# Reading a Nanobody Interface: Variants against UPF0102 Protein SAMN05880556_103358

The target is the UPF0102 protein SAMN05880556_103358 from Alphaproteobacteria. The binder is a nanobody, a single antibody domain that reaches its target mainly through three loops, CDR1, CDR2 and CDR3. Residues are numbered sequentially along each chain shown.

Target sequence: MRARSNWGREAVGKTRNRIDRRRAERLGRLAELACRLVLWLKGYRILATRLRLPVGEIDIIAAKGRVLAVVEVKARASLPQALAALPQTSWRRRHAAISHFVARRPHLGHHAIRFDLMVVLPRRLPRHIKDVWRLEN

Starting nanobody sequence: QVQLQESGGGLVQPGGSLRLSCAASGSTSGLLGSGWYRQAPGKQRELVAAILFLGLTDYADSVKGRFTISRDNAKNTVYLQMNSLKPEDTAVYYCTAVDPRRQKKYWGQGTQVTVSS

Predicted starting complex, target first:
């Protein structure tokens, strides 16, 4: 009769969850790096990455000409899955964060703010989809 | 500091092929992405091919299936194989490379490709 304690099963589960979490974090960093490289090759200047404020967060802030792109990075198996996963309320947090960022940087005051999505697909360069959200009213 | 040197441009007939090379020298260990731009007279410069660290590639629609970007890590050289060339491919081709740690983007001086019928 096999005696399997909750301790053994729980310990294995916690170790696997910890390893999975660290792998997911590393993959997220690699996805964001790939996006920054694509943006840079497309002529954008990267102003900030991984901005985290109480009011909101932004994965990448990049500028090209008079456009200030607020970029959300999503790693998904397919483009339809990435588009289906766009949460409406999360863009308001990006808007709050970019408003705070610009308020402290007067030279950005006349840039047109654009909210973009970059989808990281398996074994493909990130897809850059411009202007995916606008603030109503 | 990184220097990029293009070579392989020239005059070619429509339907022909050319292979461009972009050799990187200097502090190249931080380069994580490279690309080829082209600029025809009177037109805006356009990105035609890109390659990232680990070999991921993408192309402009106008060159898909005809152009192939590749990298030889041992030689620090990026290639653009251009097949089935058309007169509209006539342009100065520029190599670029990016170093995210130094926050630097580098450009070559360009190489002329002329496709003449």
């Amino acid at each position: 009769m096999r005696a399997r304690s909750n301790w053994g099963r729980e310990a294995v589960g916690k170790t696997r969850n910890r390893i999975d979490r660290r792998r997911a974090e590393r993959l997220g960093r690699l996805a964001e790096l790939a996006c920054r490289l694509v943006l840079w090759l497309k002529g954008y200047r990267i102003l900030a990455t991984r901005l985290r404020l109480p009011v909101g967060e932004i994965d990448i802030i990049a500028a090209k000409g008079r456009v200030l792109a607020v970029v959300e990075v999503k790693a998904r198996a397919s483009l339809p899955q990435a588009l289906a996963a766009l949460p409406q309320t999360s863009w308001r947090r990006r808007h709050a964060a970019i408003s705070h960022f610009v308020a402290r940087r007067p030279h950005l005051g006349h840039h047109a703010i654009r909210f973009d999505l970059m989808v990281v697909l398996p074994r493909r360069l990130p897809r850059h989809i411009k202007d995916v959200w606008r603030l109503e009213n | 500091q990184v220097q990029l040197q293009e070579s392989g441009g020239g005059l070619v007939q429509p339907g022909g092929s050319l292979r461009l090379s972009c050799a990187a020298s200097g502090s190249t260990s931080g380069l994580l992405g490279s690309g080829w731009y082209r600029q025809a007279p009177g037109k805006q410069r356009e990105l035609v091919a890109a390659i990232l660290f680990l070999g991921l590639t993408d192309y402009a629609d106008s060159v898909k299936g005809r152009f192939t970007i590749s990298r030889d890590n041992a030689k620090n050289t990026v290639y653009l194989q251009m097949n089935s060339l058309k007169p509209e491919d006539t342009a100065v081709y520029y190599c670029t490379a990016v170093d995210p740690r130094r926050q630097k983007k580098y450009w070559g001086q360009g190489t002329q490709v002329t496709v003449s019928s």

The structures and binding outcomes described here all came from computational prediction, not from measurement at the bench.

The modelled site on the target was largely a greasy helical surface built from Leu30, Leu33, Ala34, Leu37, Trp40 and Leu41, with Lys42 at its edge. Ile46 and Gly43 lay nearby, and a loop contributed Arg123, Arg124 and Leu125. In the starting nanobody, Leu32 of CDR1 rested against target Leu33 and Leu37. In CDR2, Leu52 reached Ala34, Leu37 and Leu125, while Leu56 covered Arg123, Arg124 and Leu125. In CDR3, Val98 and Pro100 met the helix around Trp40, and the side chain of Lys105 hydrogen-bonded to the backbone of Trp40 and Leu41. Framework residues Tyr37 and Leu47 added contacts at Leu41.

Each variant below was compared with the template, meaning the best design up to that point.

## 1. Val98Ile + Pro100Met

This variant paired two CDR3 substitutions, Val98Ile and Pro100Met, and was predicted to be a weaker binder than the starting design. In the template, Val98 touched target Trp40 and Leu41, while Pro100 lay against Leu33, Leu37 and Trp40. The variant's own contacts could not be placed reliably. Both new side chains were nonpolar like the old ones, so polarity does not explain the loss, and the pair leaves the responsible residue unknown. The starting design remained the template.

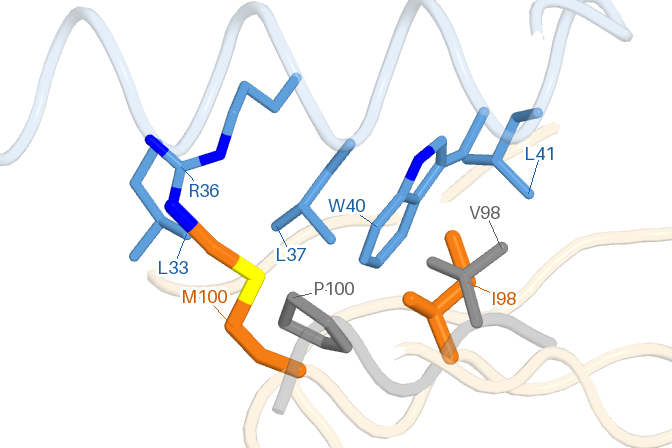
Close-up of Val98Ile + Pro100Met near target Leu33, Leu37, Trp40 and Leu41, with the old side chains gray, the new ones orange and the target's residues blue. Each close-up shows one of several predicted models, with close polar atoms joined by dashes; some don't hold up in repeat predictions, and the text doesn't count them.

## 2. Gly33Leu + Gly35Arg

Here two CDR1 glycines were replaced together, by Gly33Leu and Gly35Arg. Predicted binding was weaker. Both glycines had only grazed target Leu41, and no dependable arrangement emerged for their replacements. Perhaps so much added bulk was hard to accommodate close to the helix, though the two substitutions cannot be judged separately. The template was again unchanged.

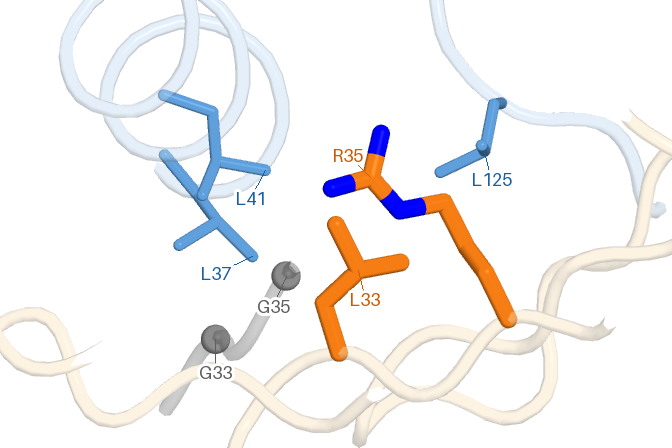
Close-up of Gly33Leu + Gly35Arg, with target Leu37, Leu41 and Leu125 drawn.

## 3. Phe53Tyr

The single substitution Phe53Tyr in CDR2 kept an aromatic ring and added a polar hydroxyl. Its predicted effect was negative. Phe53 had no lasting contact with the target in the template, and the position of Tyr53 was uncertain, so the contacts do not account for the result. The starting design stayed in place.

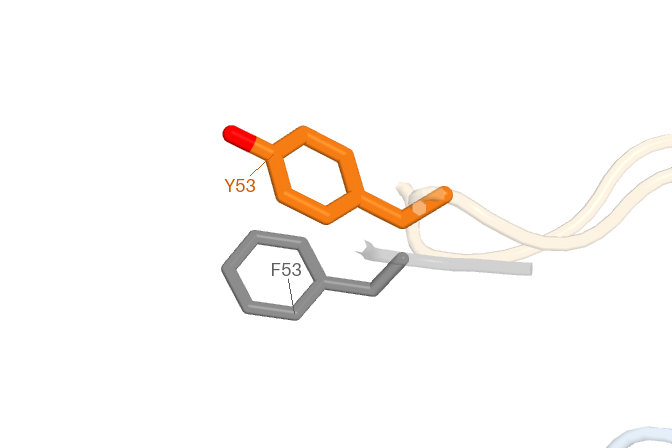
Close-up of Phe53Tyr, where no target residue is close enough to be drawn.

## 4. Gly33Ala

Gly33Ala returned to CDR1 with the smallest possible side-chain addition, a single methyl group. The variant was predicted to be a stronger binder and became the new template. Where Gly33 had merely brushed target Leu41, Ala33 sat against both Leu37 and Leu41. The likely benefit was a little extra nonpolar surface at a greasy spot. Elsewhere, Lys105 gained contact with Leu41, while Pro100 gave up its contact with Leu33.

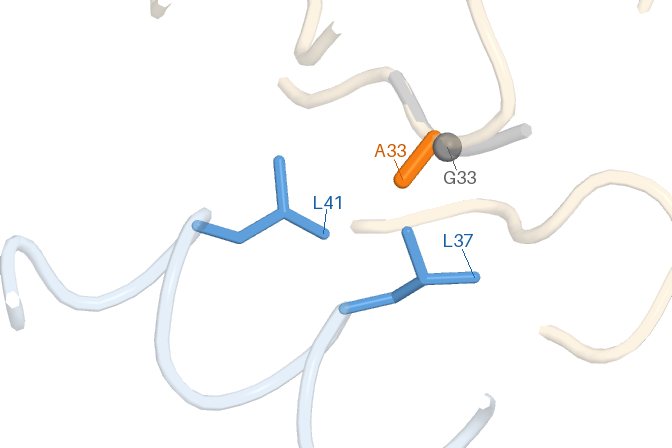
Close-up of Gly33Ala beside target Leu37 and Leu41.

## 5. Leu56Phe + Thr57Ser

Two neighbors in CDR2 changed together, Leu56Phe and Thr57Ser, and the combination was computed to be unfavorable. In the template, Leu56 lay against target Arg123, and Thr57 made slight contact with Leu125. Neither replacement could be positioned with confidence. Phenylalanine's larger ring may have suited the space less well than leucine, but the pairing leaves this open. The Gly33Ala design was retained.

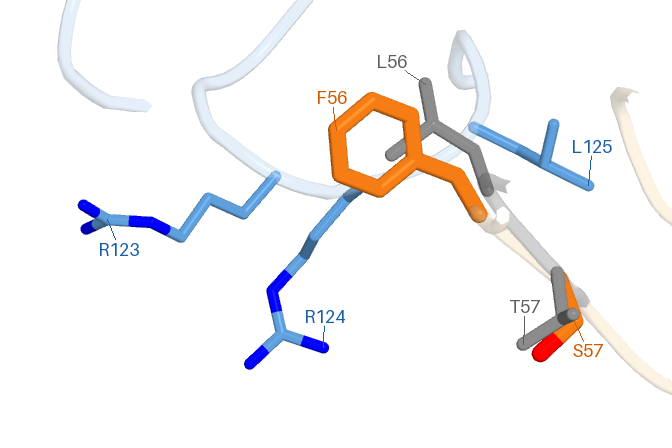
Close-up of Leu56Phe + Thr57Ser, with target Arg123, Arg124 and Leu125 drawn.

## 6. Gln103Glu + Lys105Leu

This CDR3 variant combined Gln103Glu with Lys105Leu, and it was predicted to boost binding by a large margin. It became the template. Position 103 kept its contact with target Trp40. At position 105, the hydrogen bonds to the backbone of Trp40 and Leu41 disappeared, but Leu105 still rested on Leu41. Leu47 touched Leu41 and Val98 reached Leu37 in the new model. A nonpolar side chain plausibly suits Leu41 better than a charged one, although the share owed to Glu103 was not isolated.

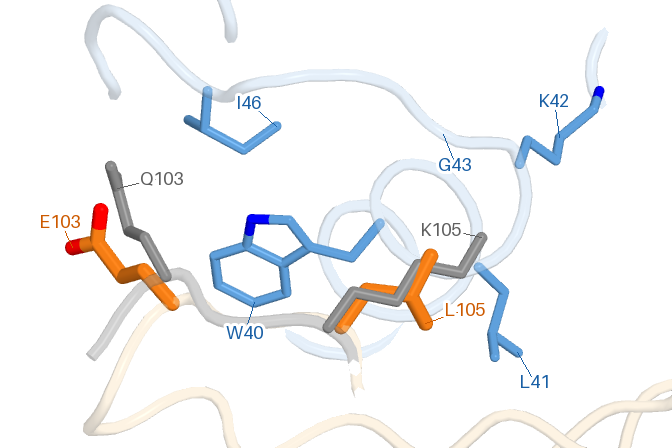
Close-up of Gln103Glu + Lys105Leu, with target Trp40, Leu41, Lys42, Gly43 and Ile46 drawn.

## 7. Thr96Trp

Thr96Trp put the largest natural side chain at a CDR3 position previously held by a small one. The variant was expected to be a much weaker binder. Thr96 had only skimmed target Leu41, and the model offered no trustworthy placement for Trp96. Crowding is a reasonable inference, given the jump in size. The template carried on without this substitution.

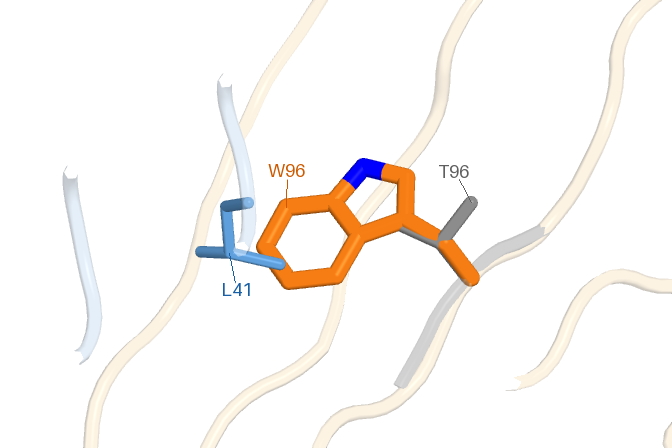
Close-up of Thr96Trp near target Leu41, with the variant laid onto the earlier design's pose.

## 8. Gly35Leu + Leu105Gln

Gly35Leu in CDR1 was joined to Leu105Gln in CDR3. Together they were predicted to diminish binding severely. Gly35 had made a glancing contact with target Leu41, and Leu105 had rested against that same residue; the variant's contacts were unresolved. Replacing a nonpolar side chain with a polar one beside Leu41 may have been costly, but added bulk at position 35 could equally have contributed. The template was kept.

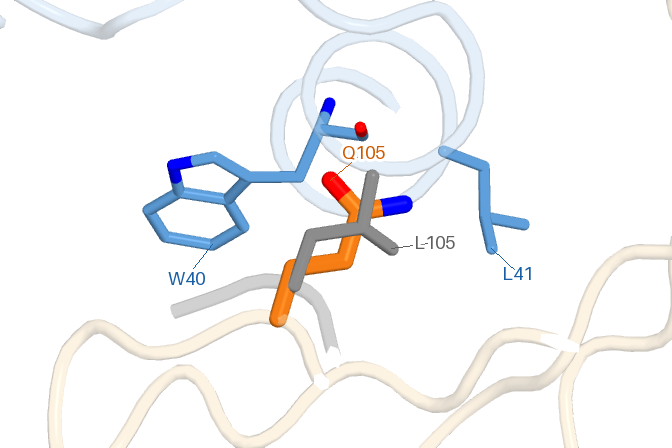
Close-up of Leu105Gln near target Trp40 and Leu41, with the variant laid onto the earlier design's pose.

## 9. Gly35Pro + Leu56Val

This variant joined Gly35Pro in CDR1 to Leu56Val in CDR2, and its predicted effect was strongly negative. Leu56 had covered target Arg123, Arg124 and Leu125, while Gly35 grazed Leu41. No reliable contacts were available for either new residue. Valine is shorter than leucine and might cover less of the loop, whereas proline restricts the backbone; the data cannot divide the loss between them. The template stood.

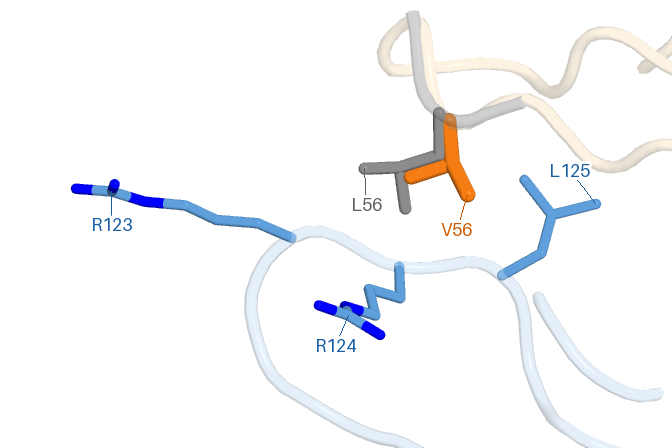
Close-up of Leu56Val near target Arg123, Arg124 and Leu125, with the variant laid onto the earlier design's pose.

## 10. Ser34Trp + Phe53Tyr

Ser34Trp in CDR1 accompanied Phe53Tyr, the CDR2 substitution seen earlier on the starting design. This time predicted binding was stronger, and both changes entered the template. Trp34 made only slight contact with target Leu41, just as Ser34 had. Phe53 had been resting on Leu37, and Tyr53 touched both Leu33 and Leu37. Val98 lost its contact with Leu37. Since Phe53Tyr alone had been unfavorable in the starting design, its effect may depend on the surrounding sequence; the contribution of Trp34 remains unseparated.

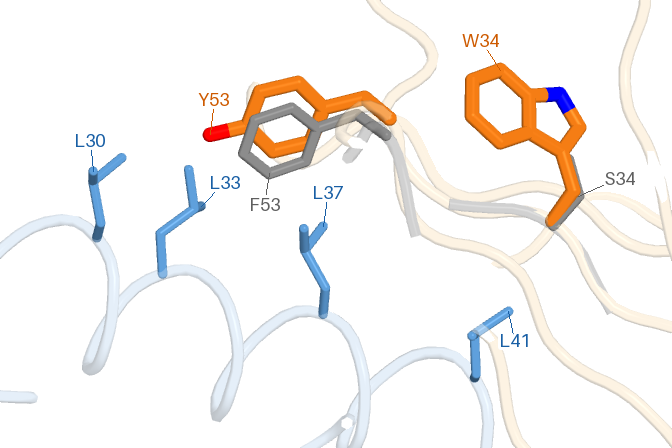
Close-up of Ser34Trp + Phe53Tyr, with target Leu30, Leu33, Leu37 and Leu41 drawn.

## 11. Leu52Tyr + Leu56Arg

Two CDR2 leucines were exchanged at once, through Leu52Tyr and Leu56Arg, and the variant was computed to be highly unfavorable. Leu52 had bridged target Ala34, Leu37 and Leu125; Leu56 had covered Arg123, Arg124 and Leu125. The new contacts were not defined with confidence. Arg56 would place positive charge near two target arginines, so repulsion is a plausible contributor, though the loss of Leu52 may matter too. Neither substitution was adopted.

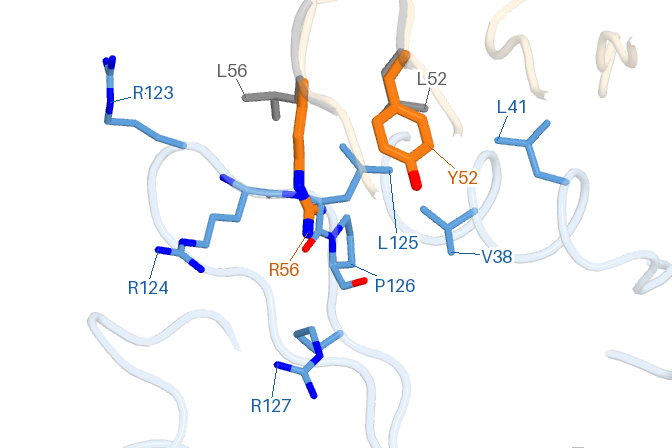
Close-up of Leu52Tyr + Leu56Arg, with target residues including Leu41, Arg123, Arg124 and Leu125 drawn and the variant laid onto the earlier design's pose.

## 12. Trp34Val + Ala50Tyr

Trp34Val in CDR1 was tested with Ala50Tyr in CDR2, and the pair was expected to be a weaker binder. Yet the visible contacts increased. Tyr50 lay against target Val38, Leu41 and Leu125, where Ala50 had barely met the latter two, and Val98 regained Leu37. Val34 still only grazed Leu41. The contacts therefore do not explain the decline, a reminder that more contact need not mean better predicted binding. The template kept Trp34 and Ala50.

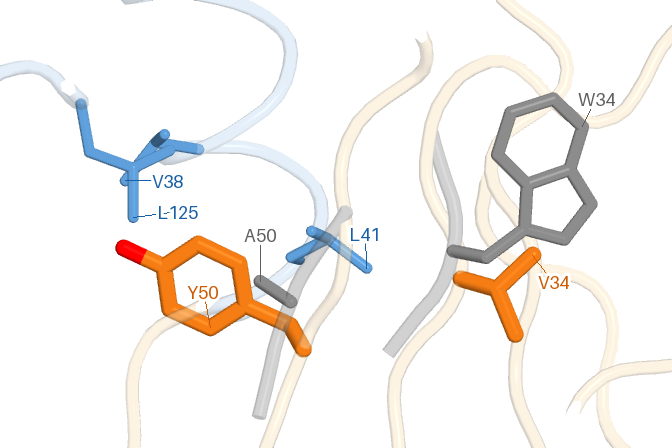
Close-up of Trp34Val + Ala50Tyr, with target Val38, Leu41 and Leu125 drawn.

## 13. Thr57Lys

Thr57Lys introduced a positive charge into CDR2, with essentially no change in predicted binding. Both Thr57 and Lys57 made only marginal contact with target Leu125, which fits a position of little influence. The substitution was not carried forward.

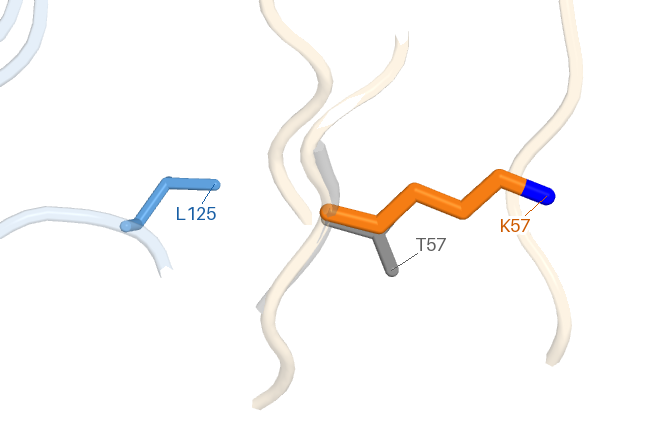
Close-up of Thr57Lys beside target Leu125.

## 14. Leu32Phe + Leu105Ala

Leu32Phe in CDR1 was combined with Leu105Ala in CDR3, and predicted binding was far weaker. Phe32 actually reached target Leu33 as well as Leu37, whereas Leu32 had touched Leu37 alone. At position 105, however, contact with Leu41 vanished, leaving Ala105 just brushing Trp40. The shorter alanine side chain may have left Leu41 poorly covered, but a cost from Phe32 cannot be excluded. The template was unchanged.

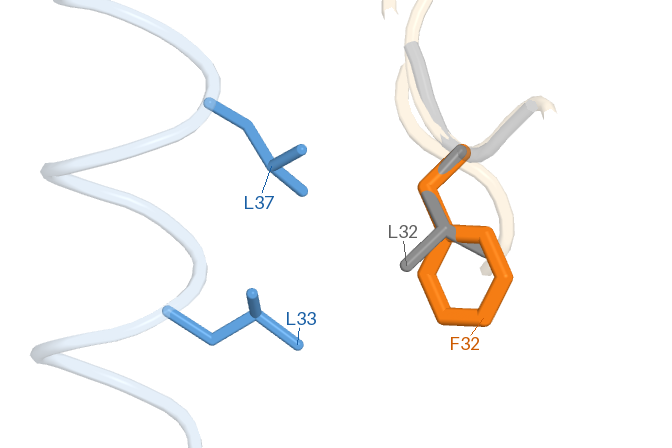
Close-up of Leu32Phe near target Leu33 and Leu37.

## 15. Leu56Asp + Pro100Phe

Leu56Asp in CDR2 and Pro100Phe in CDR3 formed a variant predicted to bind much more weakly. The modelled pose shifted. Asp56 held no steady contact, despite the opposite charge of the arginines that Leu56 had covered. Phe100 moved from the old proline's partners, target Leu37 and Trp40, to Leu79 and Arg127. Ala33 lost Leu41, and Leu52 lost Leu37. Phenylalanine's bulk may have disturbed the fit, but the two substitutions cannot be disentangled. Neither was kept.

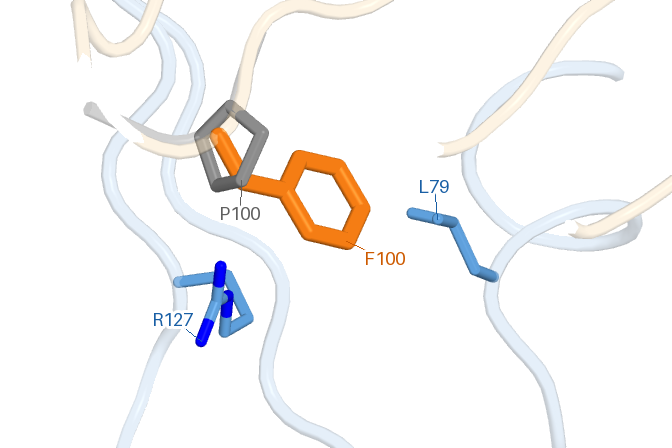
Close-up of Pro100Phe near target Leu79 and Arg127, with the old binder laid onto the new pose.

## The resulting design

The best design overall was the Ser34Trp + Phe53Tyr variant, which also carried Gly33Ala, Gln103Glu and Lys105Leu. It was predicted to be a far stronger binder than the starting nanobody, and its modelled interface was confident.

Final nanobody sequence: QVQLQESGGGLVQPGGSLRLSCAASGSTSGLLAWGWYRQAPGKQRELVAAILYLGLTDYADSVKGRFTISRDNAKNTVYLQMNSLKPEDTAVYYCTAVDPRREKLYWGQGTQVTVSS

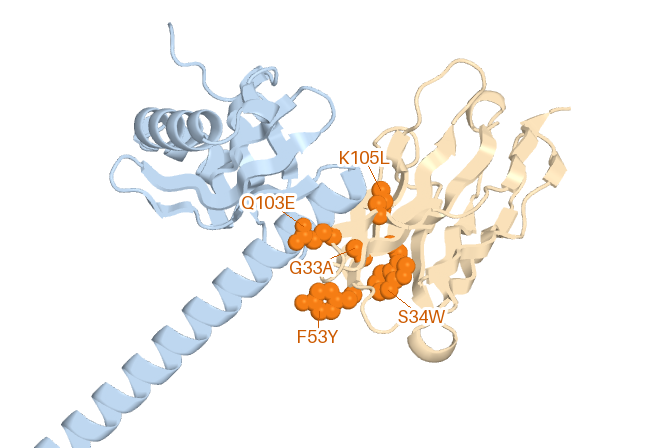
The whole final complex, with the target pale blue, the binder pale orange and side chains that differ from the start shown as orange spheres.

## What this target wants from a binder

The predictions favor a binder that covers the target's Leu37, Trp40 and Leu41 with well-fitted nonpolar side chains. Binder position 33 favored alanine over glycine; leucine there fared poorly, but only alongside Gly35Arg. Position 105 appeared to want leucine: lysine, glutamine and alanine were all linked to weaker predictions, though always with a second change.

Around target Arg123, Arg124 and Leu125, the safest choice at binder position 56 was leucine. Phenylalanine, valine, arginine and aspartate all appeared in weaker variants, again in pairs. Leu52, Val98 and Pro100 also seemed worth keeping, on similarly shared evidence. Glu103 and Trp34 belonged to favorable combinations, but their separate value is unknown, and Tyr53 helped only in the later context.

The predictions advise against large residues at position 96, and against replacing Gly35, where arginine, leucine and proline all accompanied losses. Position 57 looked tolerant of lysine. Above all, fit deserves more weight than the amount of contact: Tyr50 and Phe32 both touched more of the target in variants predicted to bind less well.